# Side-chain replacements in an antibody Fv against PH0637

The target is the UPF0111 protein PH0637 from Pyrococcus horikoshii.

Target sequence: MIKMQVWKKLFAKSPFKPLIRHAEVVVQTVETLEKALDSWARGDYENMKEYAKKVDDLEDIADKIKSELRDSITSKLLMPVQRTDILEYLHMQDKIADAAEDTAKWLLIKRNLDSIPNDIKDIILKMGKESIKAAKLVYEAIKQLDNVLESGFAEKEIKKEYKIIKQIEEVESKIDGLDSKLMEIVFTSELDWKDGLYILNIARTLSNISDKAKDTAERIRVLMNK

Starting Fv, numbered sequentially along each chain: VH: QVQLVQSGAEVKKPGASVKVSCETSGYTFTDYGISWVRQAPGHGLEWMGWISAYNKRTNYAQKLQGRVTMTTDTSTSTAYMELRSLRSDDTAVYYCARTSYKPRDWVRFDYWGQGTLVTVSS VL: DIQMTQSPSSVSASVGDRVTITCRASIRISDFLAWFQHKPGKAPKLLIYKASTLESGVPSRFSGSGSGTDFTLTISSLQPEDFATYYCQQYNFVPATFGQGTRLEIK

Folding the sequences together gives this model.
């Protein structure tokens, strides 16, 4: 029988706090990407370039936190959560920042956006806003997992966790809908083929942000069932 | 509170140039673009072009390519439109208008200058 | 360039009447359409943007609808100050283009 009090005695500190720290940087990365997207849509290449650089810097910070955590985890510690499950969660959560950096790299490719209609830019910006929401919900989900552990897996706290996970799935579904709408517009318009390819790749990288957020949420289900 | 104040009316001969100013106030000049729109007597509104106050990038109506130049002076928050090689059919009221960059309300002309009459006659 | 066609070219109406003006785009412009009011000797005034969003300070008797290619401006109860020329303008594509205008006159 494993209860909250037994687990508190076995652990001097929560195994999820480093994951929460990593998630904070992931949120900052995606928030900075939205600022890059806003500048991009306005045709403000120099300001977009500055934010894209900050996305790259924040992704590097996230990668450093991941490496530090990987190095500090030891097989000698008896835990209610397996080391490999923590590392798999960390891997998935870090891929959110990777997808944000990929988006930023695509934004840098085109300096003049006059050939891109505003309805396409608007959908891209909506996808960016939903991507921030997904990343923030992942942050809330890993924080709530810490509450689940502290409570000894109380049913009330588990229900809160599943609610957050469901919200992540709803955001991912909304981004999929926006991506489908954008694909239809691109393929039924008279957009130049290079502009079409450019736009669809930006959309794909934004969809990867929410896909990885959903994958991270599924890893939380694994962590909770132990 | 947002204001766009244009320079005064001008009378020009065919072949001359005109430069209309648009002094802005009540907002951060570099956050928005400025479009220029004209209306000839008995005609509707015609978009002439656009300039970003931030990076000074321009886009001109194809009809006016080679004859129009739009510039900004950030230190005075002022936009300028110069039309060269004037013809009698360039007689019009010329307006500047602020172009919003905010998400989801892009490229709407929310505030306009009072207009500048340019008369081209021999 | 995207052509914007307004109908009718002019309307004679009385105070209190309901007036409807239509605007058609030559290609789909989603809902990136604005309506302007223009009185002689004054600057054009933005009434509606994004097809249906009322600009701040504009009376609620003005409304807009439509998406794609077909758009409508409605004045529900005409007032003396509403006699003017009305323009639609698409801003989905560069260059932004205006309709030819609809003149609203006192009967």

All structures and effects on binding described here are computed estimates, and none has been tested by experiment.

## CDR-H2 and the light-chain loops

Q: What happens when heavy-chain R57Y is combined with light-chain F93H?

A: The modelled interface is essentially unchanged in quality, so the starting design remains the parent, the best design so far. Heavy-chain Arg57 only grazes target Arg111 and Asn112, whereas tyrosine lies against Asn112 and hydrogen bonds to it and to Asp114. At light-chain position 93, histidine rests on target Pro117 as phenylalanine does. Contacts elsewhere are both gained and lost, and may cancel out.

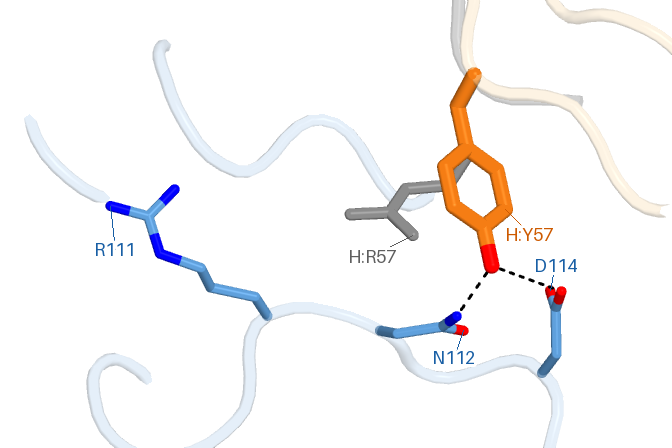
Heavy-chain R57Y, with the old side chain in gray, the new one in orange, and target Arg111, Asn112 and Asp114 in blue. Throughout, dashed lines are the polar contacts of just the one model drawn; the text follows the consensus of the predictions, so the two can differ.

Q: How does light-chain F93P fare?

A: It is strongly disfavored by the calculation and is dropped. The parent's Phe93 sits against target Pro117, but the variant yields no reliable binding pose to compare. Proline removes the aromatic ring and restricts the backbone, which could disturb neighboring light-chain Tyr91 and Asn92, whose backbones hydrogen bond to target Asn118.

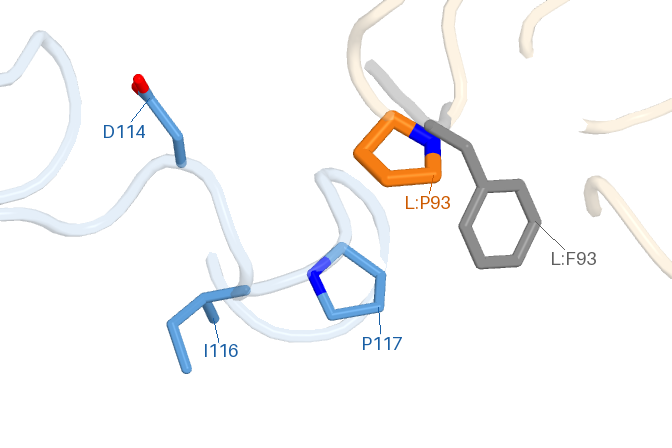
Light-chain F93P, with target Asp114, Ile116 and Pro117.

Q: What about light-chain I27Q together with light-chain F93Y?

A: The modelled interface improves, and this variant becomes the parent. In CDR-L1, Ile27 has no lasting contact, while Gln27 just reaches target Glu190. In CDR-L3, Tyr93 preserves the packing against target Pro117, a natural partner for an aromatic ring. Light-chain Ser30 also gains a hydrogen bond to target Asp119. That bond may contribute, but neither replacement can be credited alone.

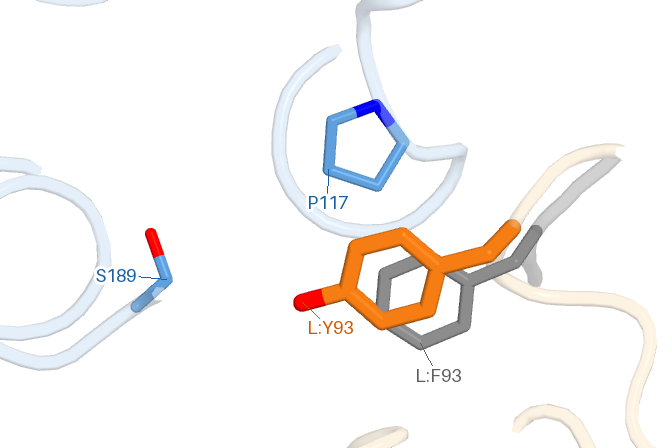
Light-chain F93Y, with target Pro117 and Ser189.

Q: What follows from pairing light-chain Q27I with light-chain S30Y?

A: The pair is computed to be highly unfavorable, and the parent stays. No dependable pose emerges, so the new contacts are unknown. The replacements remove Gln27, which brushes target Glu190, and Ser30, which fits against target Asp119 and hydrogen bonds to it. Because the starting design accommodates Ile27, the bulky tyrosine is the likelier cause, though this variant does not isolate it.

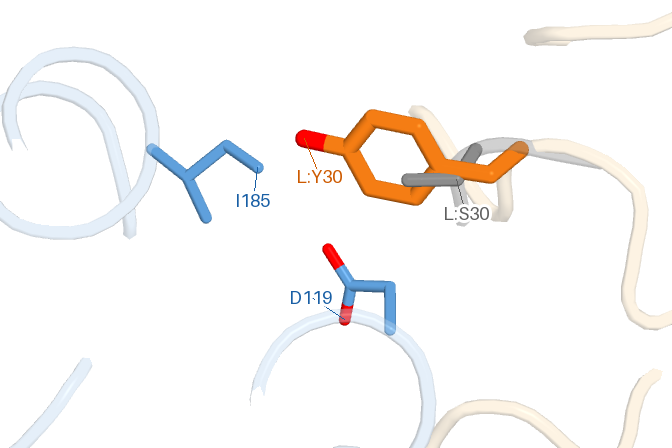
Light-chain S30Y, with target Asp119 and Ile185.

Q: What does light-chain A96Y do?

A: The calculation favors it, and it is carried forward. Ala96 in CDR-L3 makes no persistent contact, while the longer tyrosine lightly touches target Asn118. So small a contact does not fully explain the gain. The ring may fill spare room or support the surrounding loops.

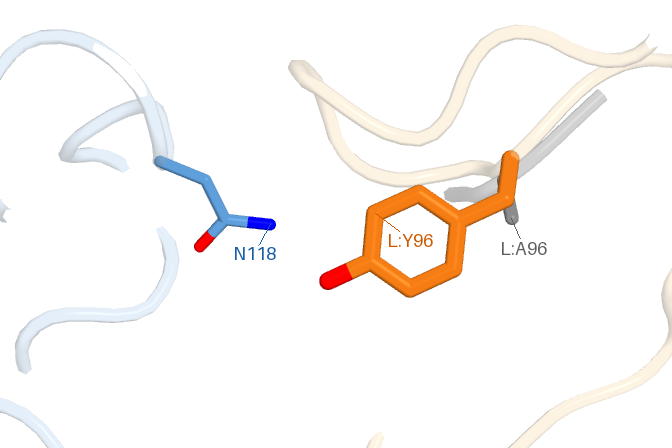
Light-chain A96Y, with target Asn118.

## Heavy-chain position 57 in CDR-H2

Q: What is the effect of heavy-chain R57S?

A: It is computed to be roughly neutral, and the parent is retained. In this parent, Arg57 forms a salt bridge with target Asp114, while the short serine has no regular partner. New contacts elsewhere may compensate: heavy-chain Tyr54 hydrogen bonds to target Asn47, heavy-chain Tyr101 bonds to the backbone of target Arg42, and heavy-chain Arg104 forms a salt bridge with target Glu34.

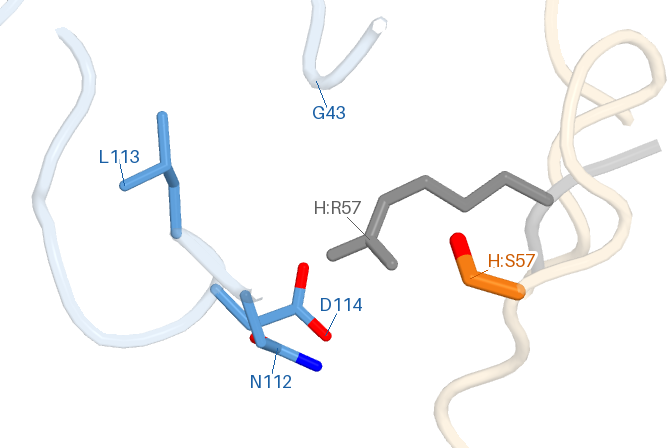
Heavy-chain R57S, with target Gly43, Asn112, Leu113 and Asp114.

Q: And heavy-chain R57Y on its own?

A: The modelled interface deteriorates, so Arg57 stays. Tyrosine lies against target Asn112 and Asp114, and heavy-chain Trp50 also meets Asp114. However, that aspartate loses both its salt bridge and its hydrogen bond from heavy-chain Asn59. Aromatic packing seems a poor substitute here for the carboxylate's polar partners. The earlier, neutral variant containing R57Y has a second replacement and a parent without this salt bridge, which may explain the difference.

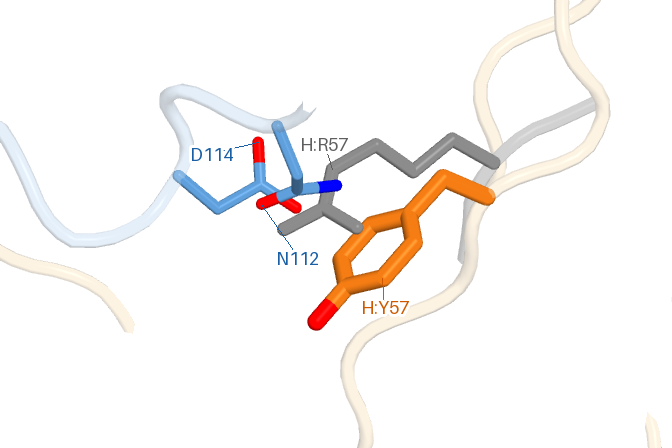
Heavy-chain R57Y, with the old binder laid onto the new pose beside target Asn112 and Asp114.

## Around light-chain position 32

Q: How does light-chain F32Q compare with the parent?

A: The calculation has no clear preference, and the replacement is not kept. Phe32 in CDR-L1 covers target Asn118, Asp119 and Asp122. Glutamine gives up that packing for a hydrogen bond to Asp122. Heavy-chain Tyr54 and Pro103 gain contacts, while heavy-chain Asn59 loses its bond to target Asp114, apparently an even trade overall.

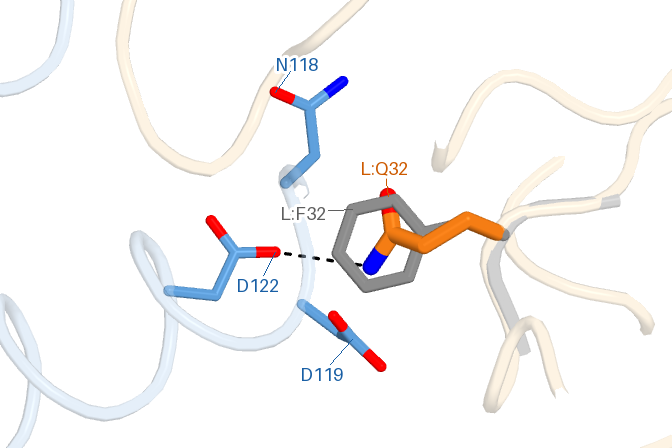
Light-chain F32Q, with target Asn118, Asp119 and Asp122.

Q: What does light-chain F32Y give?

A: This replacement is computed to be favorable and joins the parent. Tyrosine keeps the ring against target Asn118, Asp119 and Asp122 and adds a hydrogen bond to Asp122. It probably succeeds by combining what phenylalanine and glutamine offer separately. In addition, heavy-chain Pro103 settles against target Arg42, and the backbone of heavy-chain Arg104 hydrogen bonds to target Asp122.

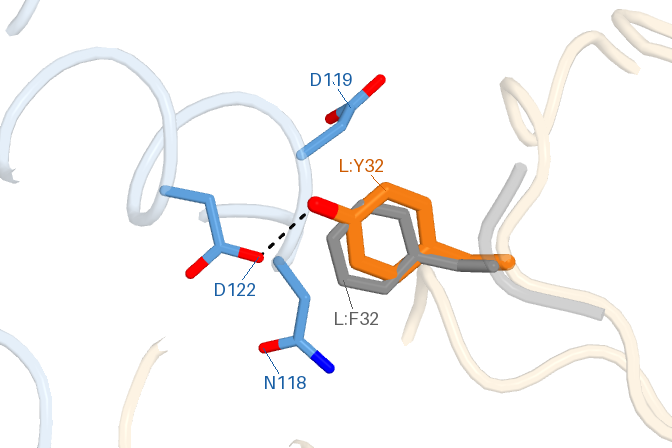
Light-chain F32Y, with target Asn118, Asp119 and Asp122.

Q: What happens with light-chain Y32H plus light-chain V94G?

A: The modelled interface deteriorates sharply, and both are discarded. His32 still hydrogen bonds to target Asp122 and contacts Asn118 and Asp119, but its smaller ring no longer covers Asp122. Light-chain Gly94 loses valine's faint contact with target Asp114 and may loosen CDR-L3. Among other shifts, heavy-chain Arg104 leaves target Leu125 and approaches the similarly charged Lys126, and heavy-chain Tyr54 loses its bond to target Asp44. Either replacement, or both, could be responsible.

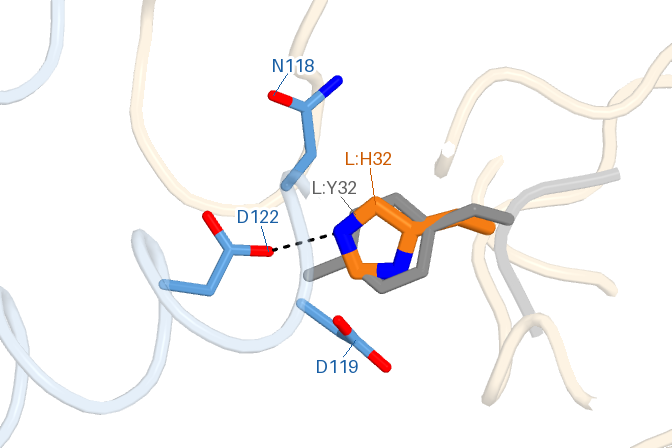
Light-chain Y32H, with target Asn118, Asp119 and Asp122.

## CDR-H3 and the surrounding loops

Q: How does heavy-chain R104G fare alongside light-chain V94Y?

A: The pair is favored by the calculation and gives the new parent. Heavy-chain Arg104 rests on target Leu125 but holds its positive charge near Lys129. Glycine gives up the packing and removes the likely repulsion, while keeping the backbone hydrogen bond to target Asp122. Light-chain Tyr94 presses against target Asp114, which valine only skims, and light-chain Tyr96 gains a hydrogen bond to target Asn118. Charge relief and fuller packing are both plausible causes, and this variant cannot separate them.

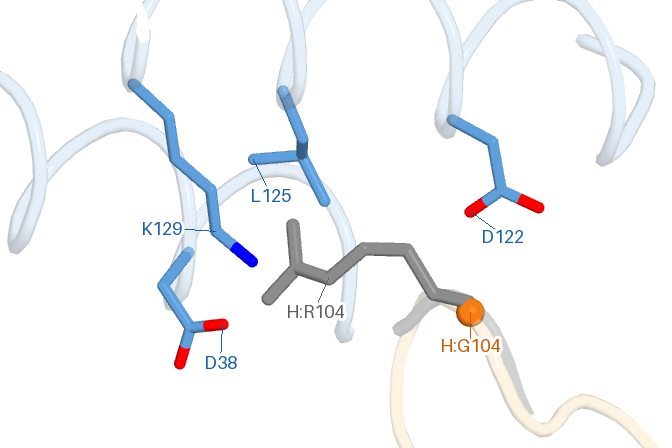
Heavy-chain R104G, with target Asp38, Asp122, Leu125 and Lys129.

Q: What is the result of heavy-chain K102D?

A: It is computed to be unfavorable, so Lys102 remains. Lysine hardly meets target Arg42, whereas aspartate forms a salt bridge with it. Yet heavy-chain Pro103 loses its packing against that arginine, and heavy-chain Gly104 loses its backbone bond to target Asp122. The new charge pair appears to cost more in the fit of CDR-H3 than it returns.

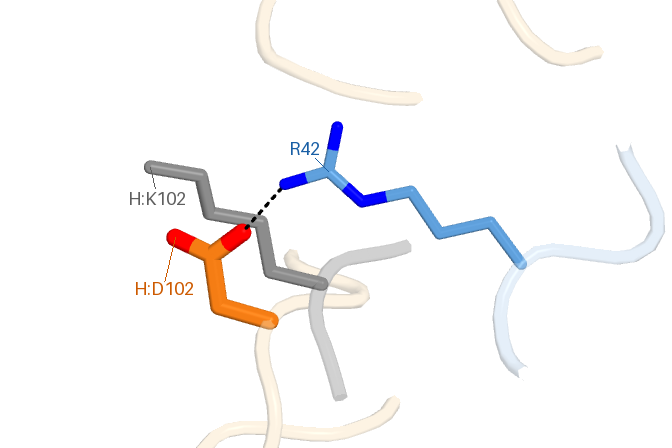
Heavy-chain K102D, with target Arg42.

Q: What about heavy-chain R57N with light-chain Y32T?

A: The calculation disfavors this variant, and the parent stands. Heavy-chain Asn57 lacks the salt bridge to target Asp114 and merely grazes Gly43. Light-chain Thr32 still meets target Asp119, but loses the packing against Asn118 and Asp122 and the hydrogen bond to the latter. Light-chain Arg28 gains a salt bridge with target Glu184, while light-chain Lys50 nears the like charge of target Lys126. The losses probably outweigh the gains, though each replacement's share is unknown.

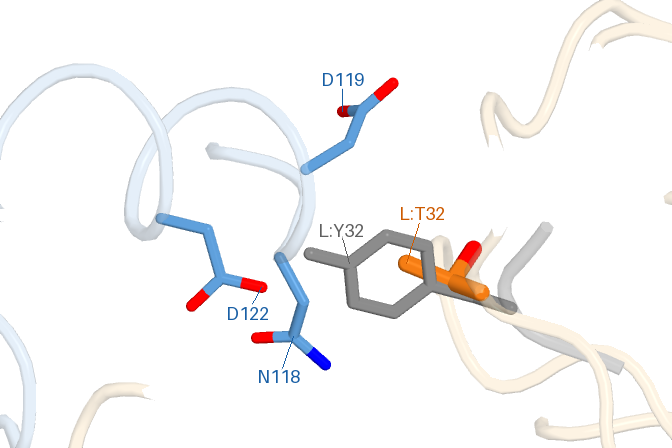
Light-chain Y32T, with target Asn118, Asp119 and Asp122.

Q: What does light-chain S30Y do by itself?

A: The modelled interface deteriorates, and Ser30 is kept. Tyrosine contacts target Asp119 and reaches Ile185, but lacks serine's hydrogen bond to Asp119. Although new bonds form elsewhere, those from heavy-chain Asn59 to target Asp114 and from light-chain Tyr96 to target Asn118 disappear. Both variants containing S30Y suggest that a small polar side chain fits this position better.

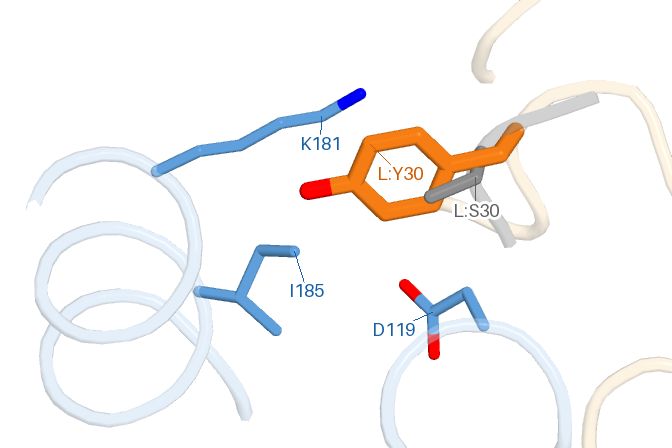
Light-chain S30Y, with target Asp119, Lys181 and Ile185.

## The whole interface

Q: Which design is best overall?

A: It carries heavy-chain R104G and light-chain I27Q, F32Y, F93Y, V94Y and A96Y. The calculation strongly favors it over the start and predicts its interface with confidence.

Its sequence: VH: QVQLVQSGAEVKKPGASVKVSCETSGYTFTDYGISWVRQAPGHGLEWMGWISAYNKRTNYAQKLQGRVTMTTDTSTSTAYMELRSLRSDDTAVYYCARTSYKPGDWVRFDYWGQGTLVTVSS VL: DIQMTQSPSSVSASVGDRVTITCRASQRISDYLAWFQHKPGKAPKLLIYKASTLESGVPSRFSGSGSGTDFTLTISSLQPEDFATYYCQQYNYYPYTFGQGTRLEIK

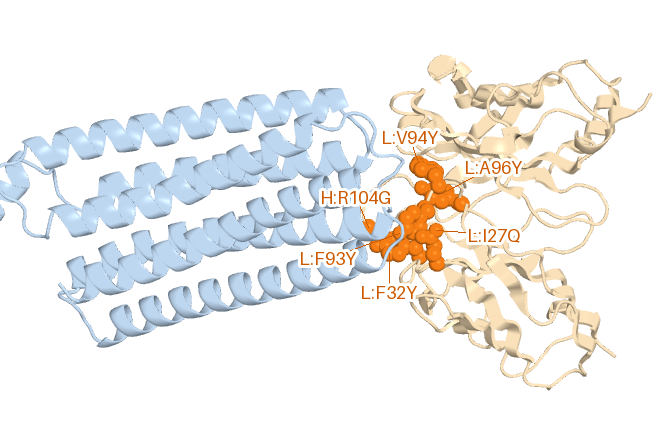
The final complex, with the target in pale blue, the binder in pale orange, and side chains that differ from the start as orange spheres.

Q: What does this target want from a binder?

A: The predictions favor aromatic packing combined with hydrogen bonds along the target helix from Pro117 to Leu125. On the light chain, that means tyrosines at positions 32, 93 and 96, a small hydrogen-bonding serine at 30, and Tyr91 and Asn92 bonded to target Asn118. Heavy-chain Pro103 and Trp106 lie against the same helix, and glycine suffices at heavy-chain position 104, where the backbone makes the bond.

At target Asp114, the favored design keeps heavy-chain Arg57 and Asn59 as polar partners and adds packing from light-chain Tyr94, although serine is tolerated at heavy-chain position 57. Heavy-chain Tyr54 bonds to target Asp44 and Asn47, and heavy-chain Tyr101 rests on target Arg42.

The predictions argue against light-chain Pro93 or Tyr30 and heavy-chain Tyr57 or Asp102. Paired replacements also cast doubt on light-chain His32, Thr32 and Gly94, heavy-chain Asn57, and positive charge near target Lys126 and Lys129. New contacts tend to be favored when the existing hydrogen bonds survive.